Interviewer: The target is a thioredoxin from Gammaproteobacteria: MMKQLTSADSLDELLSQHKFSLLYFTASWCGPCKSMSPVVEGLSGMMNGRFNTIKVDVDQVPTSAADYGIRSVPTLMLVKNGEIIDQRVGGVPPQQLMQWLEQLT

The starting binder is a nanobody, numbered sequentially along its chain: QVQLVESGGGSVQAGGSLRLSCAASGKTDSIFMQGWFRQAPGKEREGVAALLVSSGSTYYADSVKGRFTVSLDNAKNTVYLQMNSLKPEDTALYYCAALTSDPSGPSGYGSPTYWGQGTQVTVSA

Here is the predicted structure of the unmutated complex.
Amino acid sequence: MMKQLTSADSLDELLSQHKFSLLYFTASWCGPCKSMSPVVEGLSGMMNGRFNTIKVDVDQVPTSAADYGIRSVPTLMLVKNGEIIDQRVGGVPPQQLMQWLEQLT
Amino acid sequence: QVQLVESGGGSVQAGGSLRLSCAASGKTDSIFMQGWFRQAPGKEREGVAALLVSSGSTYYADSVKGRFTVSLDNAKNTVYLQMNSLKPEDTALYYCAALTSDPSGPSGYGSPTYWGQGTQVTVSA
Repeated sequence: MMKQLTSADSLDELLSQHKFSLLYFTASWCGPCKSMSPVVEGLSGMMNGRFNTIKVDVDQVPTSAADYGIRSVPTLMLVKNGEIIDQRVGGVPPQQLMQWLEQLT
Repeated sequence: QVQLVESGGGSVQAGGSLRLSCAASGKTDSIFMQGWFRQAPGKEREGVAALLVSSGSTYYADSVKGRFTVSLDNAKNTVYLQMNSLKPEDTALYYCAALTSDPSGPSGYGSPTYWGQGTQVTVSA
């Protein structure tokens, strides 16, 4: 399932615990995120064992967004063994998101 | 706009089998992925098994791999979970879920995830 990052968490530690991680950068003011967040959560649960998902609210944890150079939300980043291997900026249709995750994990 | 109804839960002794069913109705052609989640008392809900409607690809939690099989009967709009070699730790409320795709919906980018009411599975030692 999807973990929401807090300022008390170490993102580096969370990324080191899994071969694949999906970073989902979002914000409460993000219109497209309202539709996309339930899809990301559902896919994360249904593809259990393929990747770990971390939700990052850019207003609540702005240092993590800045460290990753996030300039807009929603943004998805796929991390393998601690390294970013791909990203998608902007809203992504559910079936494209599924295909992207299936191919890279 | 999609309704999901689970059935097939019950009590069984360890080593036994159960088959859960999830009948979908409504706008079922919008469903692109279906699966099963479970929640044991005091634990977080976890994904158990799922399938991608277009390809038939399946996904399983490590704890159930080799023991559980998810399948789809398109003619009946029904997804099954065959649970074999059941263990007491499989005891949980099992939920069916469906991910839908409707780019013309009110939100534009996504679509709702639909859930069933849940069906109880109890495995005694």

How does it sit?

Designer: All structures and binding effects here come from prediction, not laboratory measurement. The nanobody covers a largely hydrophobic helical surface. Its M33 (CDR1), F37 (framework), A50 (CDR2) and L99 (CDR3) surround target M46. F32 in CDR1 rests on target P94, Q95 and M98, while S57 and Y59 in CDR2 hydrogen-bond to target E102.

Interviewer: What does S101V+Y109F+G110D do in CDR3?

Designer: Predicted binding is essentially unchanged, so the starting design remains the current lead. Without its hydroxyl, residue 109 leaves target P32 and lies along G91, V92 and P93, while V101 loosens the contact with target Q95. These shifts may offset each other.

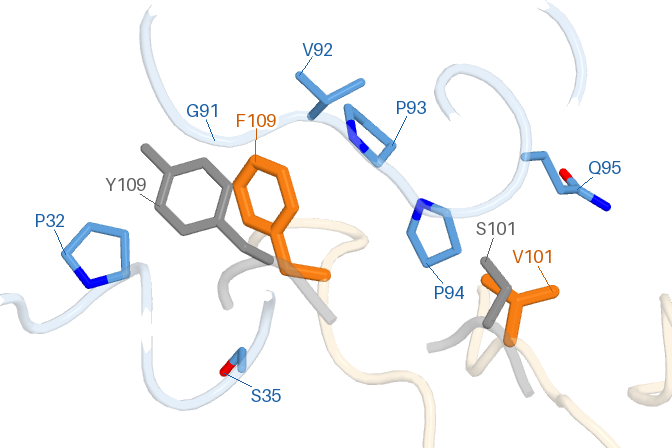
Y109F and S101V near target G91, V92, P93 and Q95, with old side chains gray, new ones orange and target residues blue. Only one of the repeated predictions is pictured each time, with dashes for its possible hydrogen bonds; the text goes by what most predictions agree on, which may be fewer bonds.

Interviewer: And F32H+T100L+S111W?

Designer: Predicted affinity decreases sharply, and the binder has no reliable placement. Histidine is more polar than the phenylalanine lying on target P94 and M98, and two larger CDR3 residues might crowd P94. Any of them could be responsible.

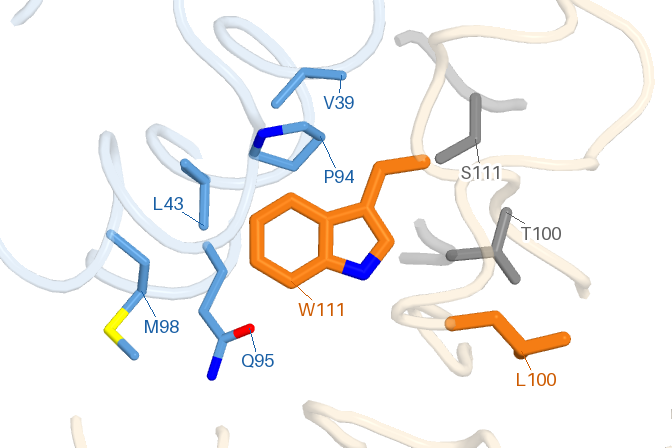
S111W and T100L with target V39, L43 and P94.

Interviewer: What about G110D+S111A+T113L?

Designer: Predicted binding is improved, and this becomes the current lead. T113 only grazed target P38, whereas leucine packs against P38 and G42. D110 and A111 make no lasting contact, so added hydrophobic coverage at 113 is a plausible cause, though it isn't isolated.

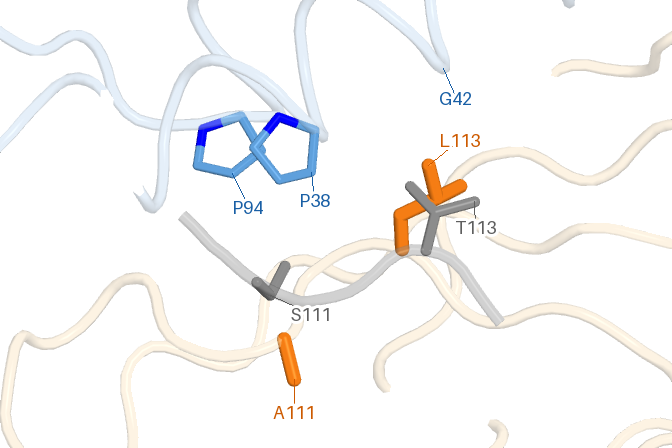
T113L and S111A with target P38, G42 and P94.

Interviewer: How does F32Y+S101F+L113V compare?

Designer: Predicted affinity decreases steeply. Y32 keeps target P94 but loses Q95 and M98, and the shorter V113 gives up target G42 and only skims P38. F101 reaches target P94, apparently without making up for those losses.

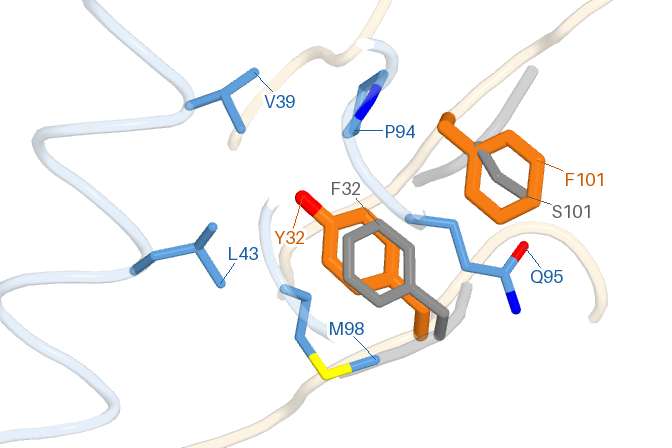
F32Y and S101F with target P94, Q95 and M98.

Interviewer: What happens with F32W+A50W+Y59M?

Designer: Predicted binding is greatly reduced, with no dependable pose. Tryptophan may not fit where alanine meets target M46, and methionine cannot reproduce Y59's hydrogen bond to target E102. The larger ring at 32 is another suspect.

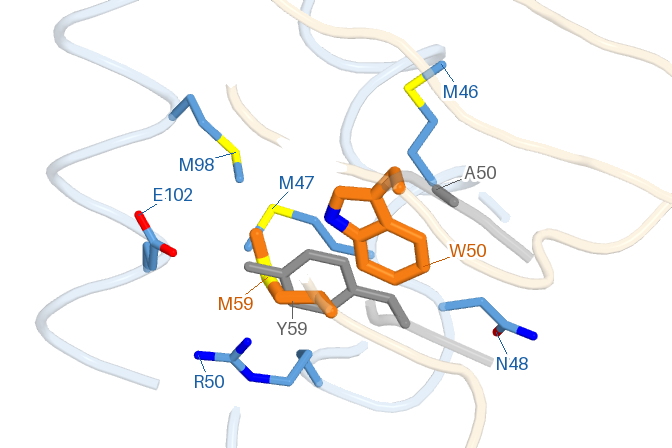
Y59M and A50W with target M46, M47 and E102.

Interviewer: And three glutamines, A50Q+Y59Q+L113Q?

Designer: Again predicted affinity decreases heavily, and the docking is uncertain. These positions packed against target M46, M47 and P38, respectively. Polar amides probably suit those nonpolar partners poorly.

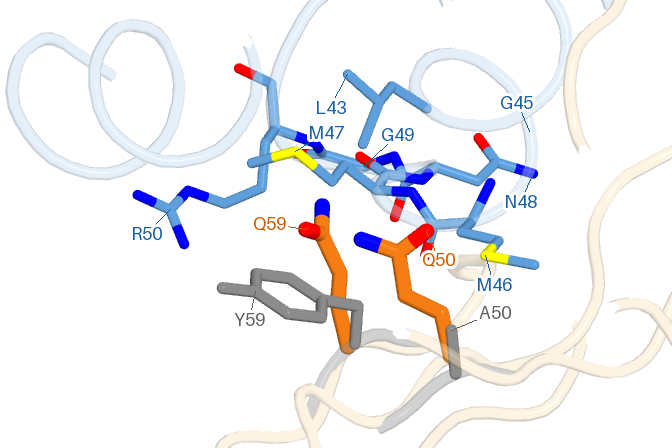
Y59Q and A50Q near target M46 and M47, with the variant laid onto the earlier design's pose.

Interviewer: What comes of L52V+P106G+Y109F?

Designer: Predicted affinity increases, and all three mutations enter the current lead. The smaller V52 in CDR2 still meets target M98, and Y59 now also packs against target E102, perhaps because it has more room. Residue 106 stays off the target and 109 loses its contact with target P93, so the contacts explain the gain only partly.

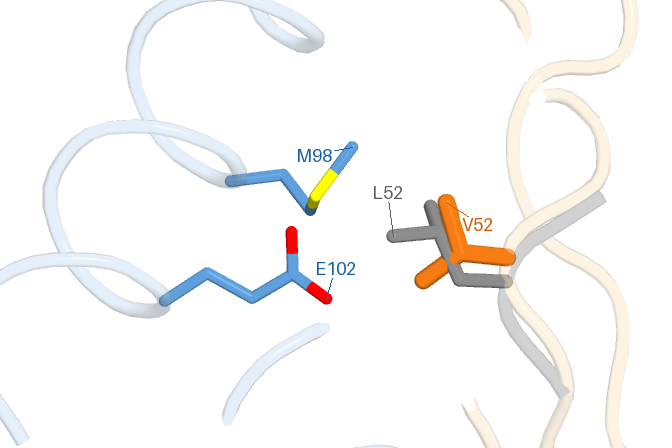
L52V beside target M98 and E102.

Interviewer: What does S104L+D110Y+P112E give?

Designer: Predicted binding is about level, so nothing is kept. L104 stays away from the target and Y110 just brushes its S35. E112 surrenders proline's packing on target V39 and P94, but binder L99 and S101 pick those up, with L99 leaving target M46. F109 adds a backbone hydrogen bond to target S35. It looks like an even trade.

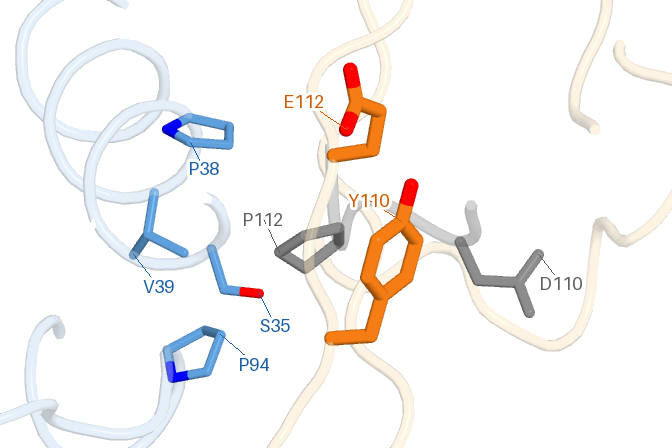
P112E and D110Y with target S35, P38, V39 and P94.

Interviewer: How about Q34T+V52L+S101V?

Designer: Predicted binding is reduced. T34 and V101 touch the target as lightly as their predecessors. The restored L52 still meets target M98, but Y59's packing on target E102 disappears, mirroring the earlier move to valine and suggesting that the two binder positions are coupled.

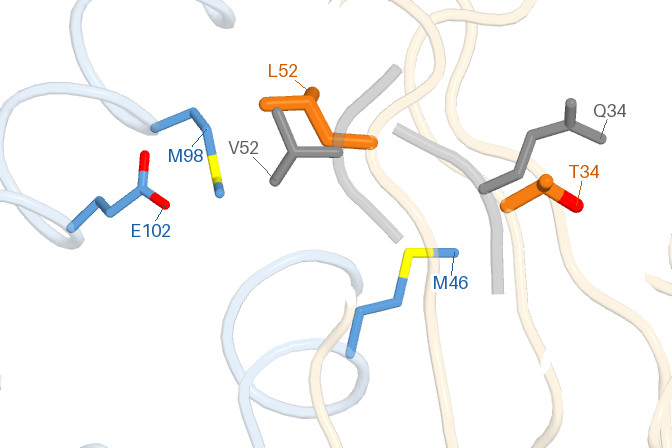
V52L and Q34T with target M46, M98 and E102.

Interviewer: And F32L+V52H+A97M?

Designer: Predicted affinity decreases. L32 keeps phenylalanine's partners, H52 adds a hydrogen bond to target E102, and M97 in CDR3 reaches target G42 and M46. However, binder L99 loses M46 and L113 loses G42, so the longer residue 97 may simply displace its neighbors.

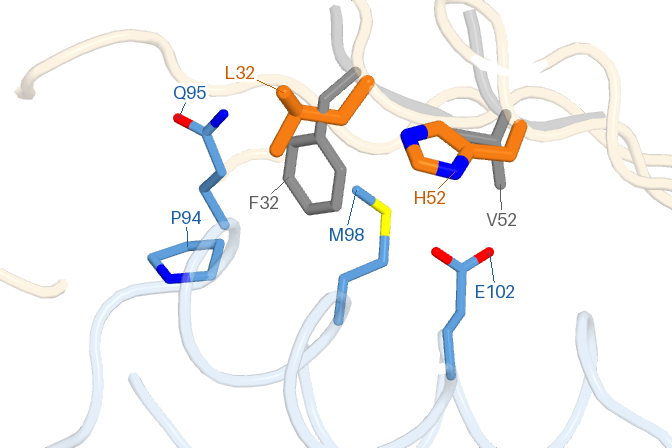
F32L and V52H with target P94, Q95, M98 and E102.

Interviewer: What follows from S57T+A97L+L99P?

Designer: This round leaves predicted binding reduced. T57 remains marginal, L97 gains target G42 and M46, and P99 lacks leucine's contact with target L43. Despite some gains elsewhere, binder L113 again loses G42, and Y59 and P112 lose packing too. Bulk at 97 or proline's backbone constraint could be disturbing CDR3.

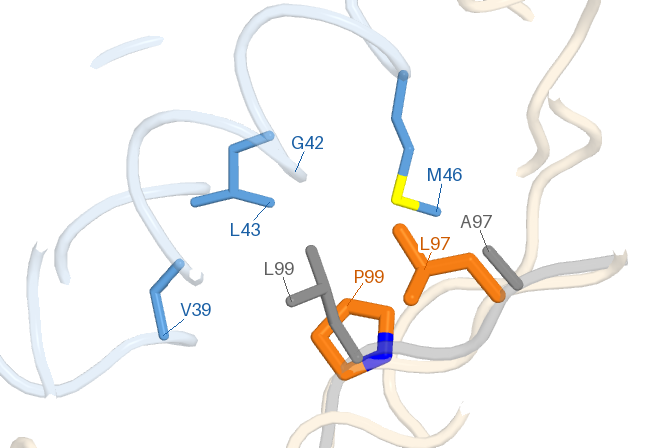
L99P and A97L with target G42, L43 and M46.

Interviewer: What about A50G+S55P+P112S?

Designer: Predicted binding is practically unchanged, and the current lead stands. G50 swaps side-chain packing for a backbone hydrogen bond with target M46. P55 loses a faint contact, and S112 only grazes target V39 and P94. New packing by binder F37 and A61 may compensate.

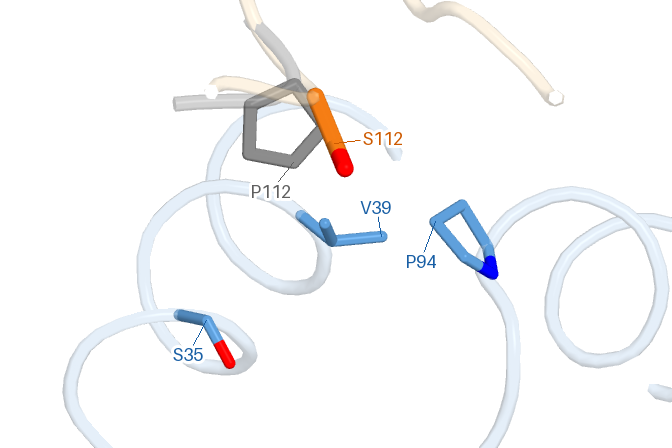
P112S with target S35, V39 and P94.

Interviewer: And F32L+V52I+G106K?

Designer: Predicted affinity holds about steady, so these are set aside. L32 again covers target P94, Q95 and M98, and K106 makes no lasting contact. I52 reaches target E102, and binder S55 hydrogen-bonds to it, while Y59 lets go of it. The glutamate seems merely to change partners.

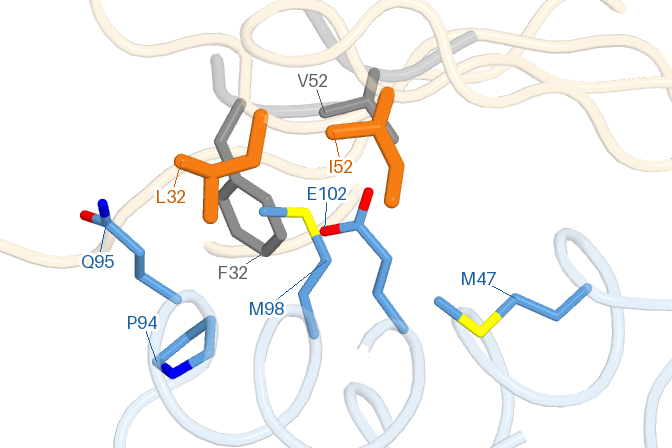
F32L and V52I with target P94, Q95, M98 and E102.

Interviewer: What does M33F+S101V+P112E do?

Designer: Predicted binding is improved, giving a new current lead with a shifted pose. Methionine packed only on target M46, whereas F33 spans G42, L43 and M46. V101 settles on target P94, and E112 gives up target V39 and P94. Binder V52 and Y59 gain M46 as F37 leaves it. S101V and P112E each appeared in earlier rounds without a gain, so the broad ring at 33 is the likeliest contributor, although the combination may matter.

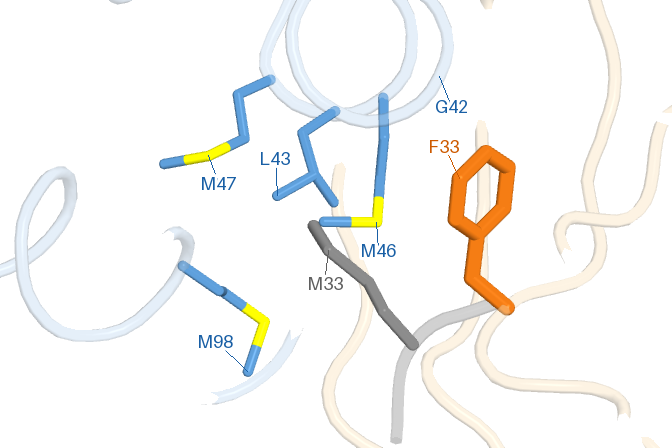
M33F with target G42, L43 and M46.

Interviewer: How does A50V+Y59Q+L99R fare?

Designer: Predicted affinity decreases drastically, and no convincing pose emerges. Valine adds bulk against target M46, glutamine removes the ring lying on target M46, M47 and E102, and arginine brings charge to where L99 met target P38, V39 and P94. Each could disrupt the fit.

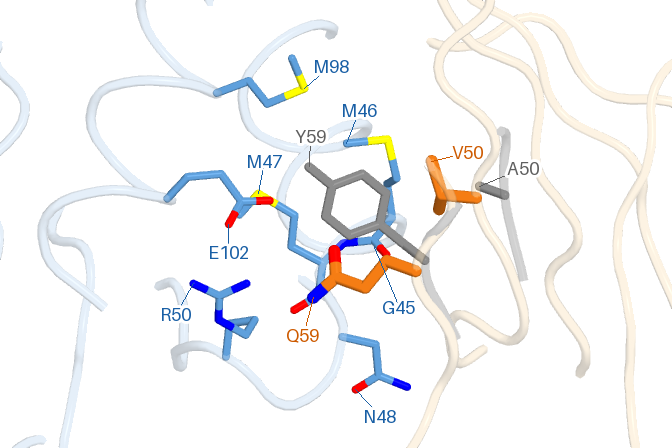
Y59Q and A50V near target M46, M47 and E102, with the variant laid onto the earlier design's pose.

Interviewer: And F32L+Y59K+A111L?

Designer: Predicted binding is severely reduced, with the binder's position unresolved. L32 kept its contacts in earlier rounds, so suspicion falls more on the other two. Lysine could pair with target E102 but lacks tyrosine's flat packing surface, and leucine may crowd target S35, which A111 packs against and hydrogen-bonds through the backbone.

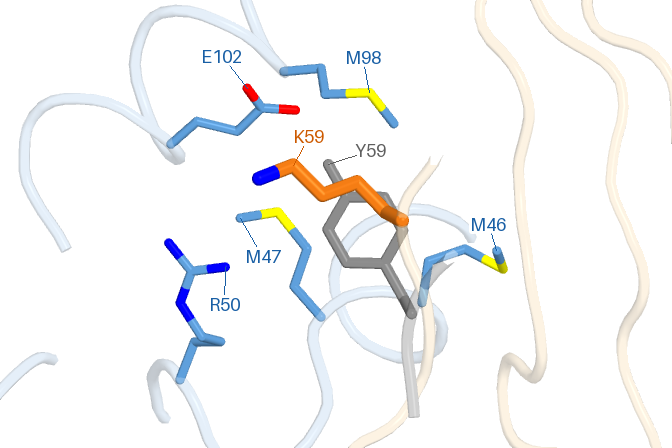
Y59K with target M46, M47 and E102.

Interviewer: Which design comes out best overall?

Designer: The one carrying M33F+L52V+S101V+P106G+Y109F+G110D+S111A+P112E+T113L. Its predicted binding is greatly improved over the start, and its interface is modelled with confidence.

Its sequence is: QVQLVESGGGSVQAGGSLRLSCAASGKTDSIFFQGWFRQAPGKEREGVAALVVSSGSTYYADSVKGRFTVSLDNAKNTVYLQMNSLKPEDTALYYCAALTVDPSGGSGFDAELYWGQGTQVTVSA

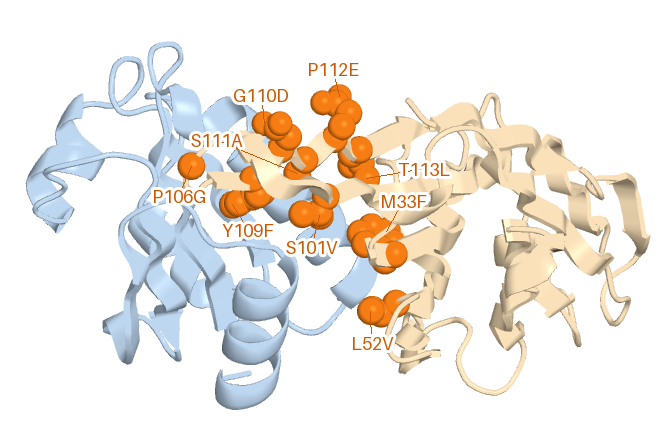
The whole final complex, target pale blue and binder pale orange, with side chains that differ from the start as orange spheres.

Interviewer: So what does this target want from a binder?

Designer: The predictions favor close hydrophobic coverage of its helices. That means binder F33 across target G42, L43 and M46, a small residue at 50 against M46, and V52 between M46 and M98. Binder F32 covers target P94, Q95 and M98, with leucine sometimes tolerated. Y59 supplies both a ring for target M46 and M47 and a hydrogen bond to E102.

In CDR3, they favor nonpolar L99, V101 and F109 around target P94, backbone hydrogen bonds from F109 and A111 to target S35, and L113 reaching target G42.

They disfavor replacing Y59, enlarging 50, 97 or 111, putting histidine, tyrosine or tryptophan at 32, proline or arginine at 99, and valine or glutamine at 113. Those mutations all came in groups, so individual blame is uncertain. Above all, the predictions favor new contacts that leave the neighboring ones working.